# Mutating a minibinder against a transcriptional regulator

Target, a transcriptional regulator (possibly one domain of it): MTHDHPLVPRSPEEQDALMKRLKRIEGQVRGIANMVAEDRYCIDILTQTASIQAALRQVELQVIERHVKMCMHDAATGKQDTDVYVDELMAVIARLKK

Starting binder: PPPRRRIIEFIERIERLLEQGESILDRAYYYYANAADGDDDDADAALEELTEQQQAFLDALLELLEFLREENRRERRRQQ

Predicted structure:
Amino acid sequence: MTHDHPLVPRSPEEQDALMKRLKRIEGQVRGIANMVAEDRYCIDILTQTASIQAALRQVELQVIERHVKMCMHDAATGKQDTDVYVDELMAVIARLKK
Amino acid sequence: PPPRRRIIEFIERIERLLEQGESILDRAYYYYANAADGDDDDADAALEELTEQQQAFLDALLELLEFLREENRRERRRQQ
């Protein structure tokens, strides 16, 4: 079985930052579970979920930005058809803006 | 400017917008962790600012993608 790696892997700094953000989000979700178990006021819970949604959006944008840069690199070296990835990314962005 | 230079400018703008959003989010967390007397107004304002910044990123990314789509159409016409 062949194992393909990206030619330009995520830097250790980029990886650490992304993992730190995800770890923070994981803790926030556990915090919501505790708030539910304590029967906390619903507005307090909804305020916390708004923070989590904004943080998840940052993760999404970071993933998309890296993907675009990789696709640009692959298109410049002839490895990928630019039209296909552009159409796919525009569809993803349209979903995110809903 | 030539198409490659325009693409570099788009990428640099998108990178700045993403980094600014990361900075705003870190400020929001700092405000929540250090709010005096349970006052979350600064953190809430930072989250609203972050929402606006995230929209600006998506708009800038769409601008880049539209530019690429148009450049591909022009390139195909020149080769035909």

All structures and binding effects here are model predictions, and experiments might show something different.

## Trial 1: Leu18Asn + Leu25Ile

On the binder's first helix, Leu18 rested against target Leu61, Gln62 and Glu65, and Leu25 against target Arg21, Ala55 and Gln58. The predicted consequence for complex formation was a large loss, so the starting design remained the incumbent, the best so far.

Asn18 hydrogen-bonded to target Gln58, which was also Ile25's only remaining partner. The polar contact probably could not repay the lost nonpolar packing.

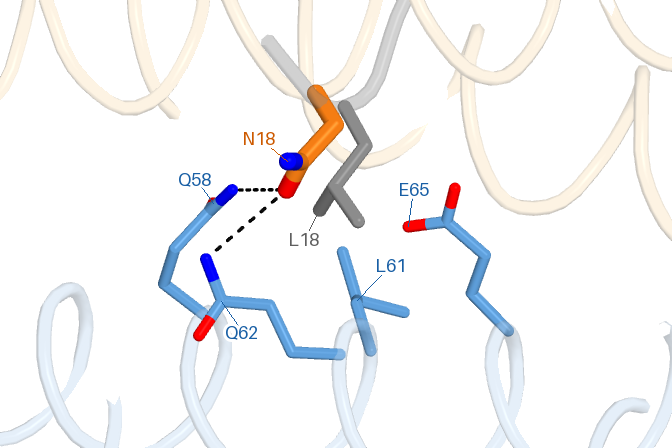
Leu18Asn (old side chain gray, new orange) beside target Gln58, Leu61, Gln62 and Glu65 (blue). Throughout, dashed lines are the polar contacts of just the one model drawn; some don't hold up in repeat predictions, and the text doesn't count them.

## Trial 2: Leu18Ile + Leu50Ile

Binder Leu18 was mutated along with second-helix Leu50, which touched target Gln58. The computed verdict was strongly destabilizing for binding.

The binder docked differently, with Ile18 meeting target Gln53, Leu56 and Arg57, and Ile50 finding no lasting partner. Isoleucine branches closer to the backbone than leucine, so shape may have mattered as well as hydrophobicity.

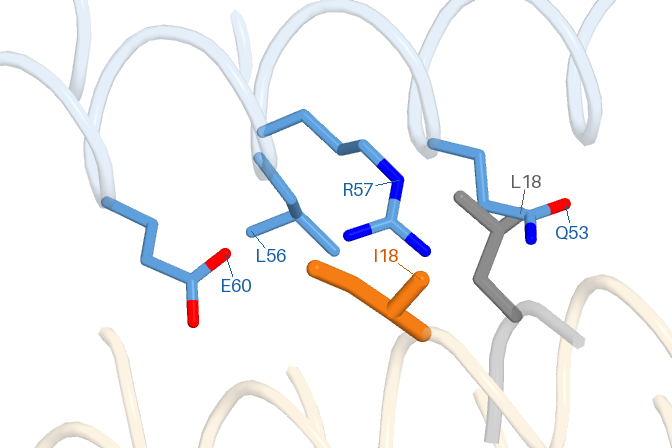
Leu18Ile near target Gln53, Leu56 and Arg57, with the incumbent overlaid on the variant's placement.

## Trial 3: Leu61Phe + Arg69Thr

On the binder's second helix, Leu61 touched target Val68 and Ile93, while Arg69 paired with target Asp87 and leaned on Met90. Predicted binding fell far below the incumbent's.

Phe61 additionally reached target Ile64 and Leu89, but Thr69 only grazed target Val86, and nearby binder residues lost contacts. The missing salt bridge, crowding by the ring, or both could have been responsible.

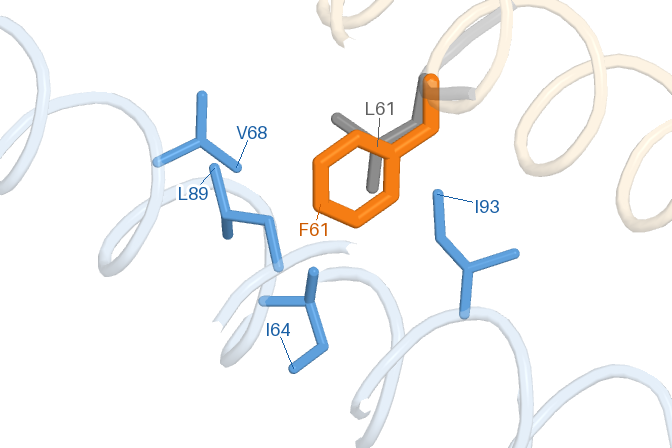
Leu61Phe among target Ile64, Val68, Leu89 and Ile93.

## Trial 4: Ile11Asp + Asn72His

Binder Ile11 lay against target Lys69, and binder Asn72 touched target Thr82 and hydrogen-bonded to Asp83. The variant's modelled affinity appeared lower than the incumbent's.

Asp11 formed a salt bridge with target Lys69, but His72 kept only target Thr82, and binder Leu18 lost its packing. These losses plausibly outweighed the new charge pair.

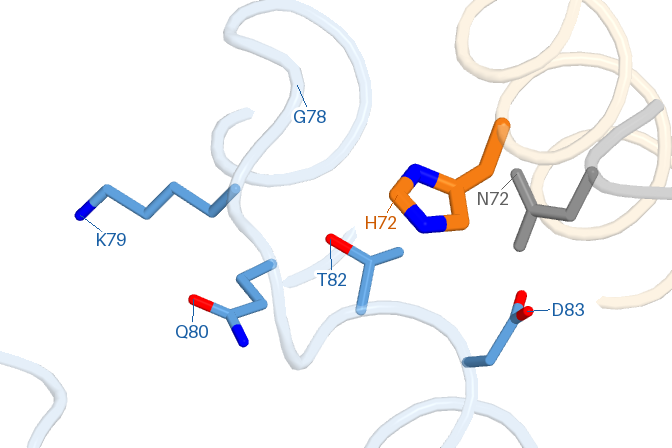
Asn72His near target Thr82 and Asp83.

## Trial 5: Leu25Ile + Tyr29Asp

Binder Leu25 touched target Arg21, Ala55 and Gln58. One turn along, Tyr29 lay on target Arg24 and hydrogen-bonded to Gln28. Introducing both mutations left predicted binding about the same, and neither was kept.

Ile25 lost target Ala55, while Asp29 formed a salt bridge with target Arg24. Charge attraction may have offset the reduced packing.

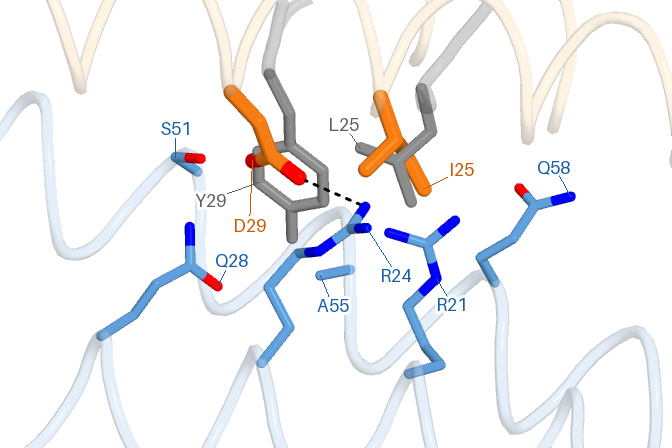
Tyr29Asp and Leu25Ile with target Arg21, Arg24, Gln28 and Ala55.

## Trial 6: Tyr32Leu + Asp40Asn

Binder Tyr32 only brushed target Thr47 and Ser51, and Asp40, early in the binder's second helix, had no lasting contact. The predicted consequence was a gain in binding, and this variant became the incumbent.

Leu32 stayed peripheral, while Asn40 hydrogen-bonded to target Asp44 and touched Thr47. The binder's own Asp44 also hydrogen-bonded to that threonine. Removing a negative charge near a target aspartate may have relieved repulsion, although neither mutation was tested alone.

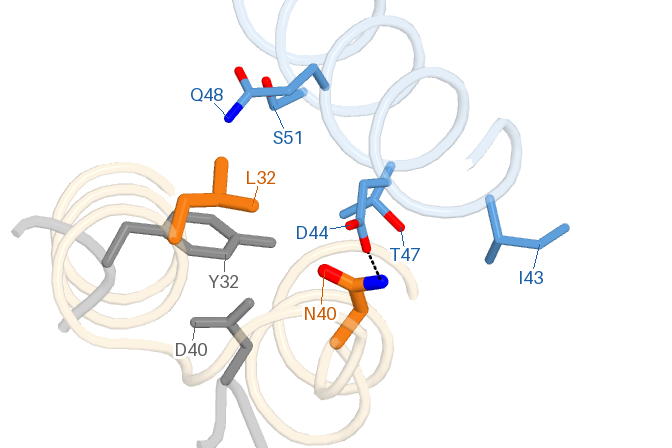
Tyr32Leu and Asp40Asn with target Asp44, Thr47, Gln48 and Ser51.

## Trial 7: Phe57Tyr + Leu58Met

Midway along the binder's second helix, Phe57 touched target Leu61 and Glu65, and Leu58 nestled among target Leu61, Ile93, Leu96 and Lys97. The computed verdict was roughly neutral for binding, and the incumbent stayed.

Both replacements kept those partners, and Tyr57 added a hydrogen bond to target Glu65. Such bonds compete with water, which may explain the lack of benefit.

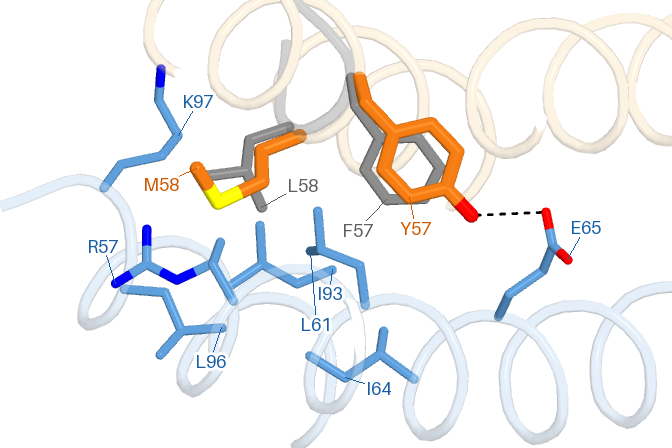
Leu58Met and Phe57Tyr with target Leu61, Glu65, Ile93 and Leu96.

## Trial 8: Leu18Met + Leu25Phe

In the incumbent, Leu18 touched target Leu61 and Gln62, and Leu25 touched target Arg21 and Ala55. When binding was modelled, the result was a loss relative to the incumbent.

Met18 added target Glu65 and Phe25 added target Arg24. However, binder Asp26 switched from target Arg21 to Arg24, and binder Tyr29 lost its hydrogen bond. The longer or bulkier side chains may have disturbed their neighbours.

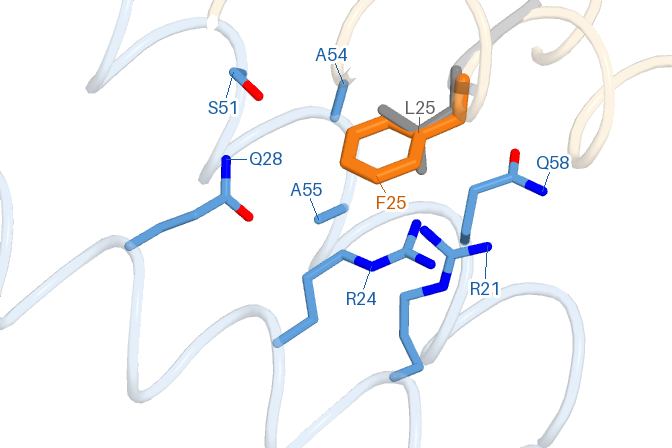
Leu25Phe among target Arg21, Arg24, Gln28 and Ala55.

## Trial 9: Leu18Ala + Asn72Val

Binder Leu18 sat against target Leu61 and Gln62, while binder Asn72 now hydrogen-bonded to target Thr82 and Asp83. Predicted affinity came out far lower than the incumbent's.

The variant could not be placed reliably, so its contacts were unknown. Alanine's small size and valine's lack of a polar group were both plausible causes.

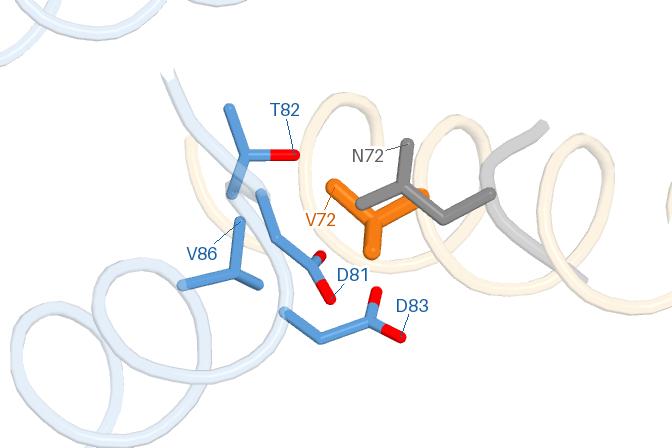
Asn72Val near target Thr82 and Asp83, with the variant overlaid on the incumbent's placement.

## Trial 10: Asn40His + Asn72Ile

These binder asparagines hydrogen-bonded at opposite ends of the second helix, Asn40 to target Asp44 and Asn72 to target Thr82 and Asp83. Replacing them severely impaired predicted binding.

The binder relocated, leaving His40 without a stable partner and Ile72 against target Val8, Gln15, Leu18 and Met19. The amides may have helped specify the original arrangement.

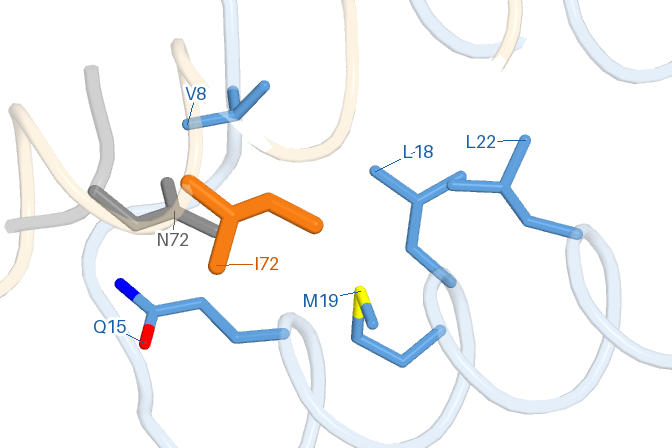
Asn72Ile near target Val8, Gln15, Leu18 and Met19, with the incumbent overlaid on the variant's placement.

## Trial 11: Asn72Lys + Arg76Trp

Binder Asn72 and Arg76 both engaged target Asp83, by a hydrogen bond and a salt bridge respectively. For complex formation, the prediction was a loss.

In a different docking arrangement, Lys72 paired with target Asp16 and touched Gln15 and Met19, while Trp76 made no lasting contact. Disrupting the polar cluster around target Asp83 probably weakened the original site.

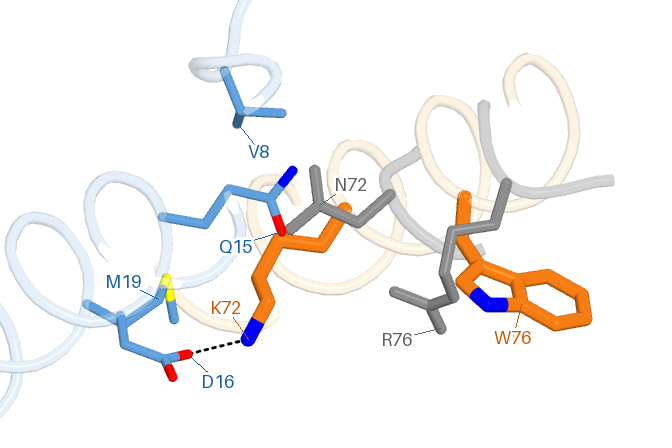
Asn72Lys and Arg76Trp with target Gln15, Asp16 and Met19, with the incumbent overlaid on the variant's placement.

## Trial 12: Leu25Asp + Gln55Ile

Binder Leu25 lay against target Arg21 and Ala55, whereas binder Gln55 only skimmed target Leu96 and Lys97. The pair was computed to be strongly destabilizing for binding.

No dependable complex emerged to explain this. One possibility was that partly burying aspartate's charge cost more than the nearby arginine could repay.

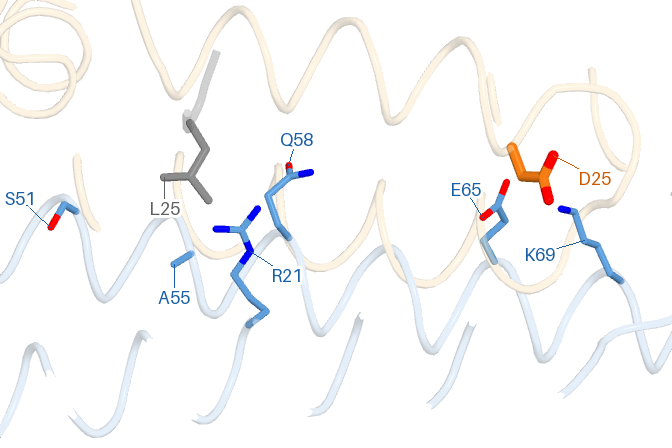
Leu25Asp near target Arg21, Ala55 and Gln58, with the variant overlaid on the incumbent's placement.

## Trial 13: Glu22Asp + Gln55Phe

Binder Glu22 formed a salt bridge with target Arg21 and a hydrogen bond with Gln58, while binder Gln55 sat at the rim. Modelled binding was about level with the incumbent's, and neither mutation was kept.

Asp22 preserved both interactions and Phe55 settled on target Lys97, but binder Asp26 lost its salt bridge. The gains and losses may have cancelled.

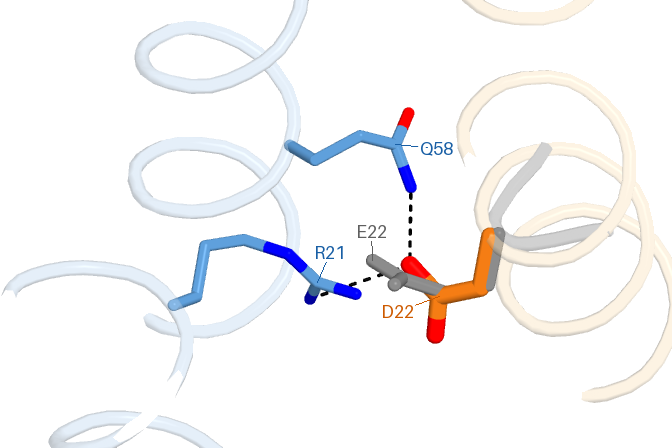
Glu22Asp with target Arg21 and Gln58.

## Trial 14: Leu61Phe + Glu66Ile

Binder Leu61 touched target Ile64, Val68 and Ile93, and binder Glu66 touched target Met90. Predicted affinity seemed unchanged, so the incumbent stayed.

Phe61 kept the same partners, and Ile66 only grazed the methionine. Tolerance of the ring here pointed toward Arg69Thr as the liability in trial 3, although the backgrounds differed.

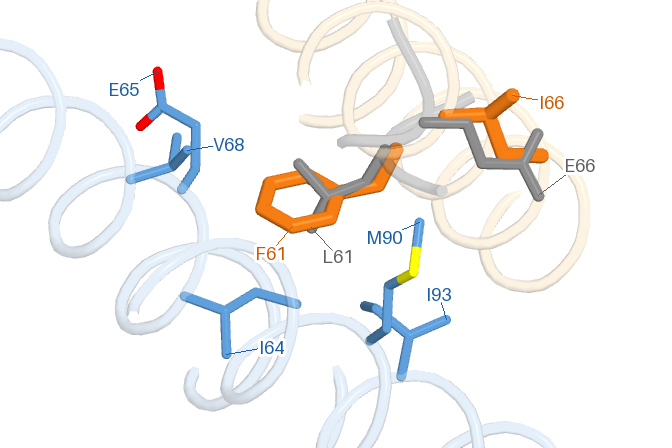
Leu61Phe and Glu66Ile with target Ile64, Val68, Met90 and Ile93.

## Trial 15: Phe57Asn + Glu66Gly

Binder Phe57 covered target Leu61 and Glu65, and binder Glu66 leaned on target Met90. Introducing the smaller residues brought essentially no predicted change in binding, and they were not retained.

Asn57 still touched target Leu61, Gly66 made little contact, and binder Leu64 and Leu65 gained target Val68. Neither original side chain appeared essential, perhaps because neighbours compensated.

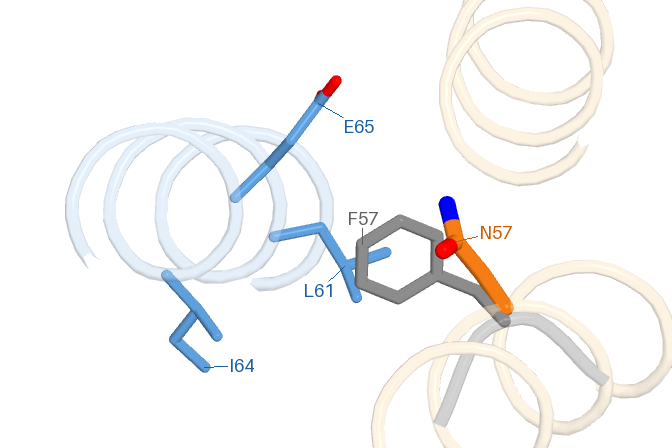
Phe57Asn with target Leu61, Ile64 and Glu65.

## Trial 16: Ala33Asp + Leu62Glu

Ala33, late in the binder's first helix, had no lasting contact, and second-helix Leu62 touched target Met90. The prediction for complex formation was a gain, making this variant the incumbent.

Asp33 formed a salt bridge with target Arg24. Glu62 formed another with target Lys97 while still touching Met90, a combination suited to glutamate's nonpolar stem and charged tip. Better charge complementarity probably helped, though the two contributions could not be separated.

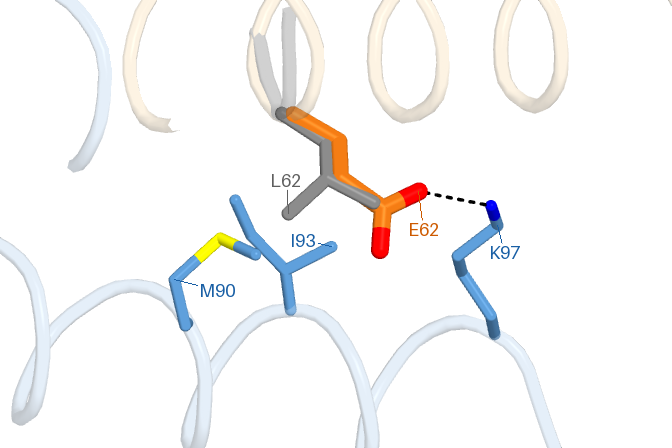
Leu62Glu with target Met90, Ile93 and Lys97.

## Trial 17: Leu25Ile + Ala28Ile

Binder Leu25 touched target Arg21, Ala55 and Gln58, while binder Ala28 had no regular partner. The computed verdict was destabilizing for binding.

The binder shifted, neither isoleucine held a contact, and binder Asp26 lost its salt bridge with target Arg21. Branched side chains on adjacent turns may have fitted this surface poorly.

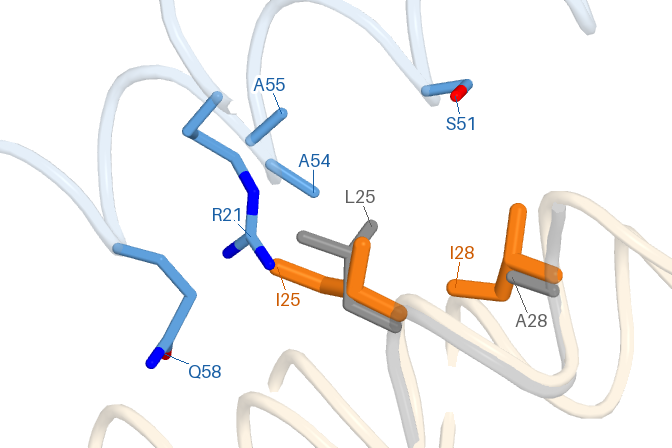
Leu25Ile and Ala28Ile with target Arg21, Ser51, Ala55 and Gln58.

## Trial 18: Ile11Leu + Gln54Ala

Binder Ile11 now touched target Met72. Binder Gln54 lay against target Arg57 and Leu61, hydrogen-bonding to target Gln58 and the backbone of Ala54. Predicted binding showed a large loss relative to the incumbent.

The binder docked differently, with Leu11 against target Glu60, Ile64, Val92 and Arg95, and its new Ala54 against target Ala33. Losing glutamine's hydrogen bonds was a plausible cause, but Ile11Leu may have contributed.

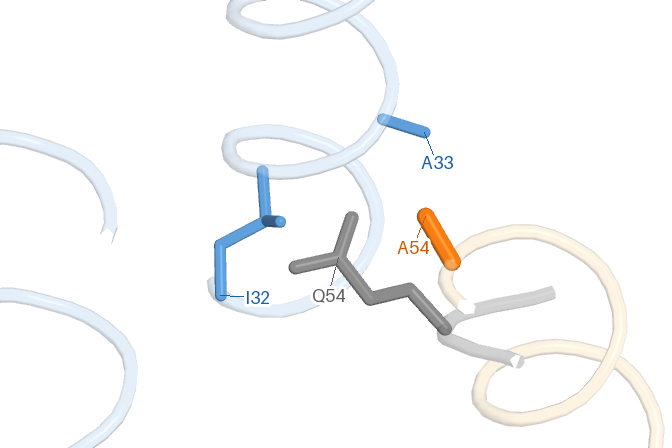
Gln54Ala near target Ile32 and Ala33, with the incumbent overlaid on the variant's placement.

## The final design and what the target wanted

The best design carried Tyr32Leu + Asp40Asn and Ala33Asp + Leu62Glu, and was predicted to bind far better than the starting design.

Final binder: PPPRRRIIEFIERIERLLEQGESILDRAYYYLDNAADGDNDDADAALEELTEQQQAFLDALEELLEFLREENRRERRRQQ

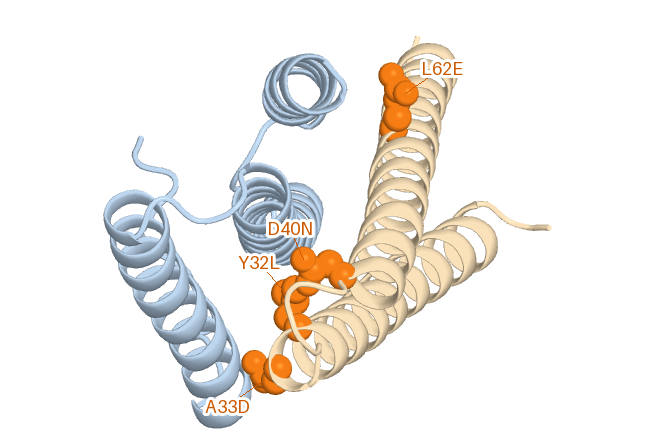
The final complex, with the target pale blue, the binder pale orange and the mutated side chains as orange spheres.

The predictions favored a nonpolar core, with binder Leu18 against target Leu61, binder Leu25 against target Ala55, and binder positions 58, 61 and 65 covering the patch around target Val68, Leu89 and Ile93. Methionine at 58 and phenylalanine at 61 could be accommodated, and binder positions 55, 57 and 66 accepted quite different side chains in some pairings.

Around that core, they favored neutral amides at binder positions 40, 54 and 72, hydrogen-bonding to target Asp44, Gln58 and Asp83 respectively. They also favored complementary charges: binder acids at 22, 26 and 33 facing target Arg21 and Arg24, acids at 59 and 62 facing target Lys97, and arginines at 69 and 76 facing target Asp87 and Asp83.

Because mutations came in pairs, these preferences remained inferences. The clearest changes to avoid were replacements of binder Leu18 or Asn72, since every variant containing one had weaker predicted binding. With less evidence, the predictions also disfavored an acid or aromatic ring at binder position 25, and shortening binder Gln54 or Arg69.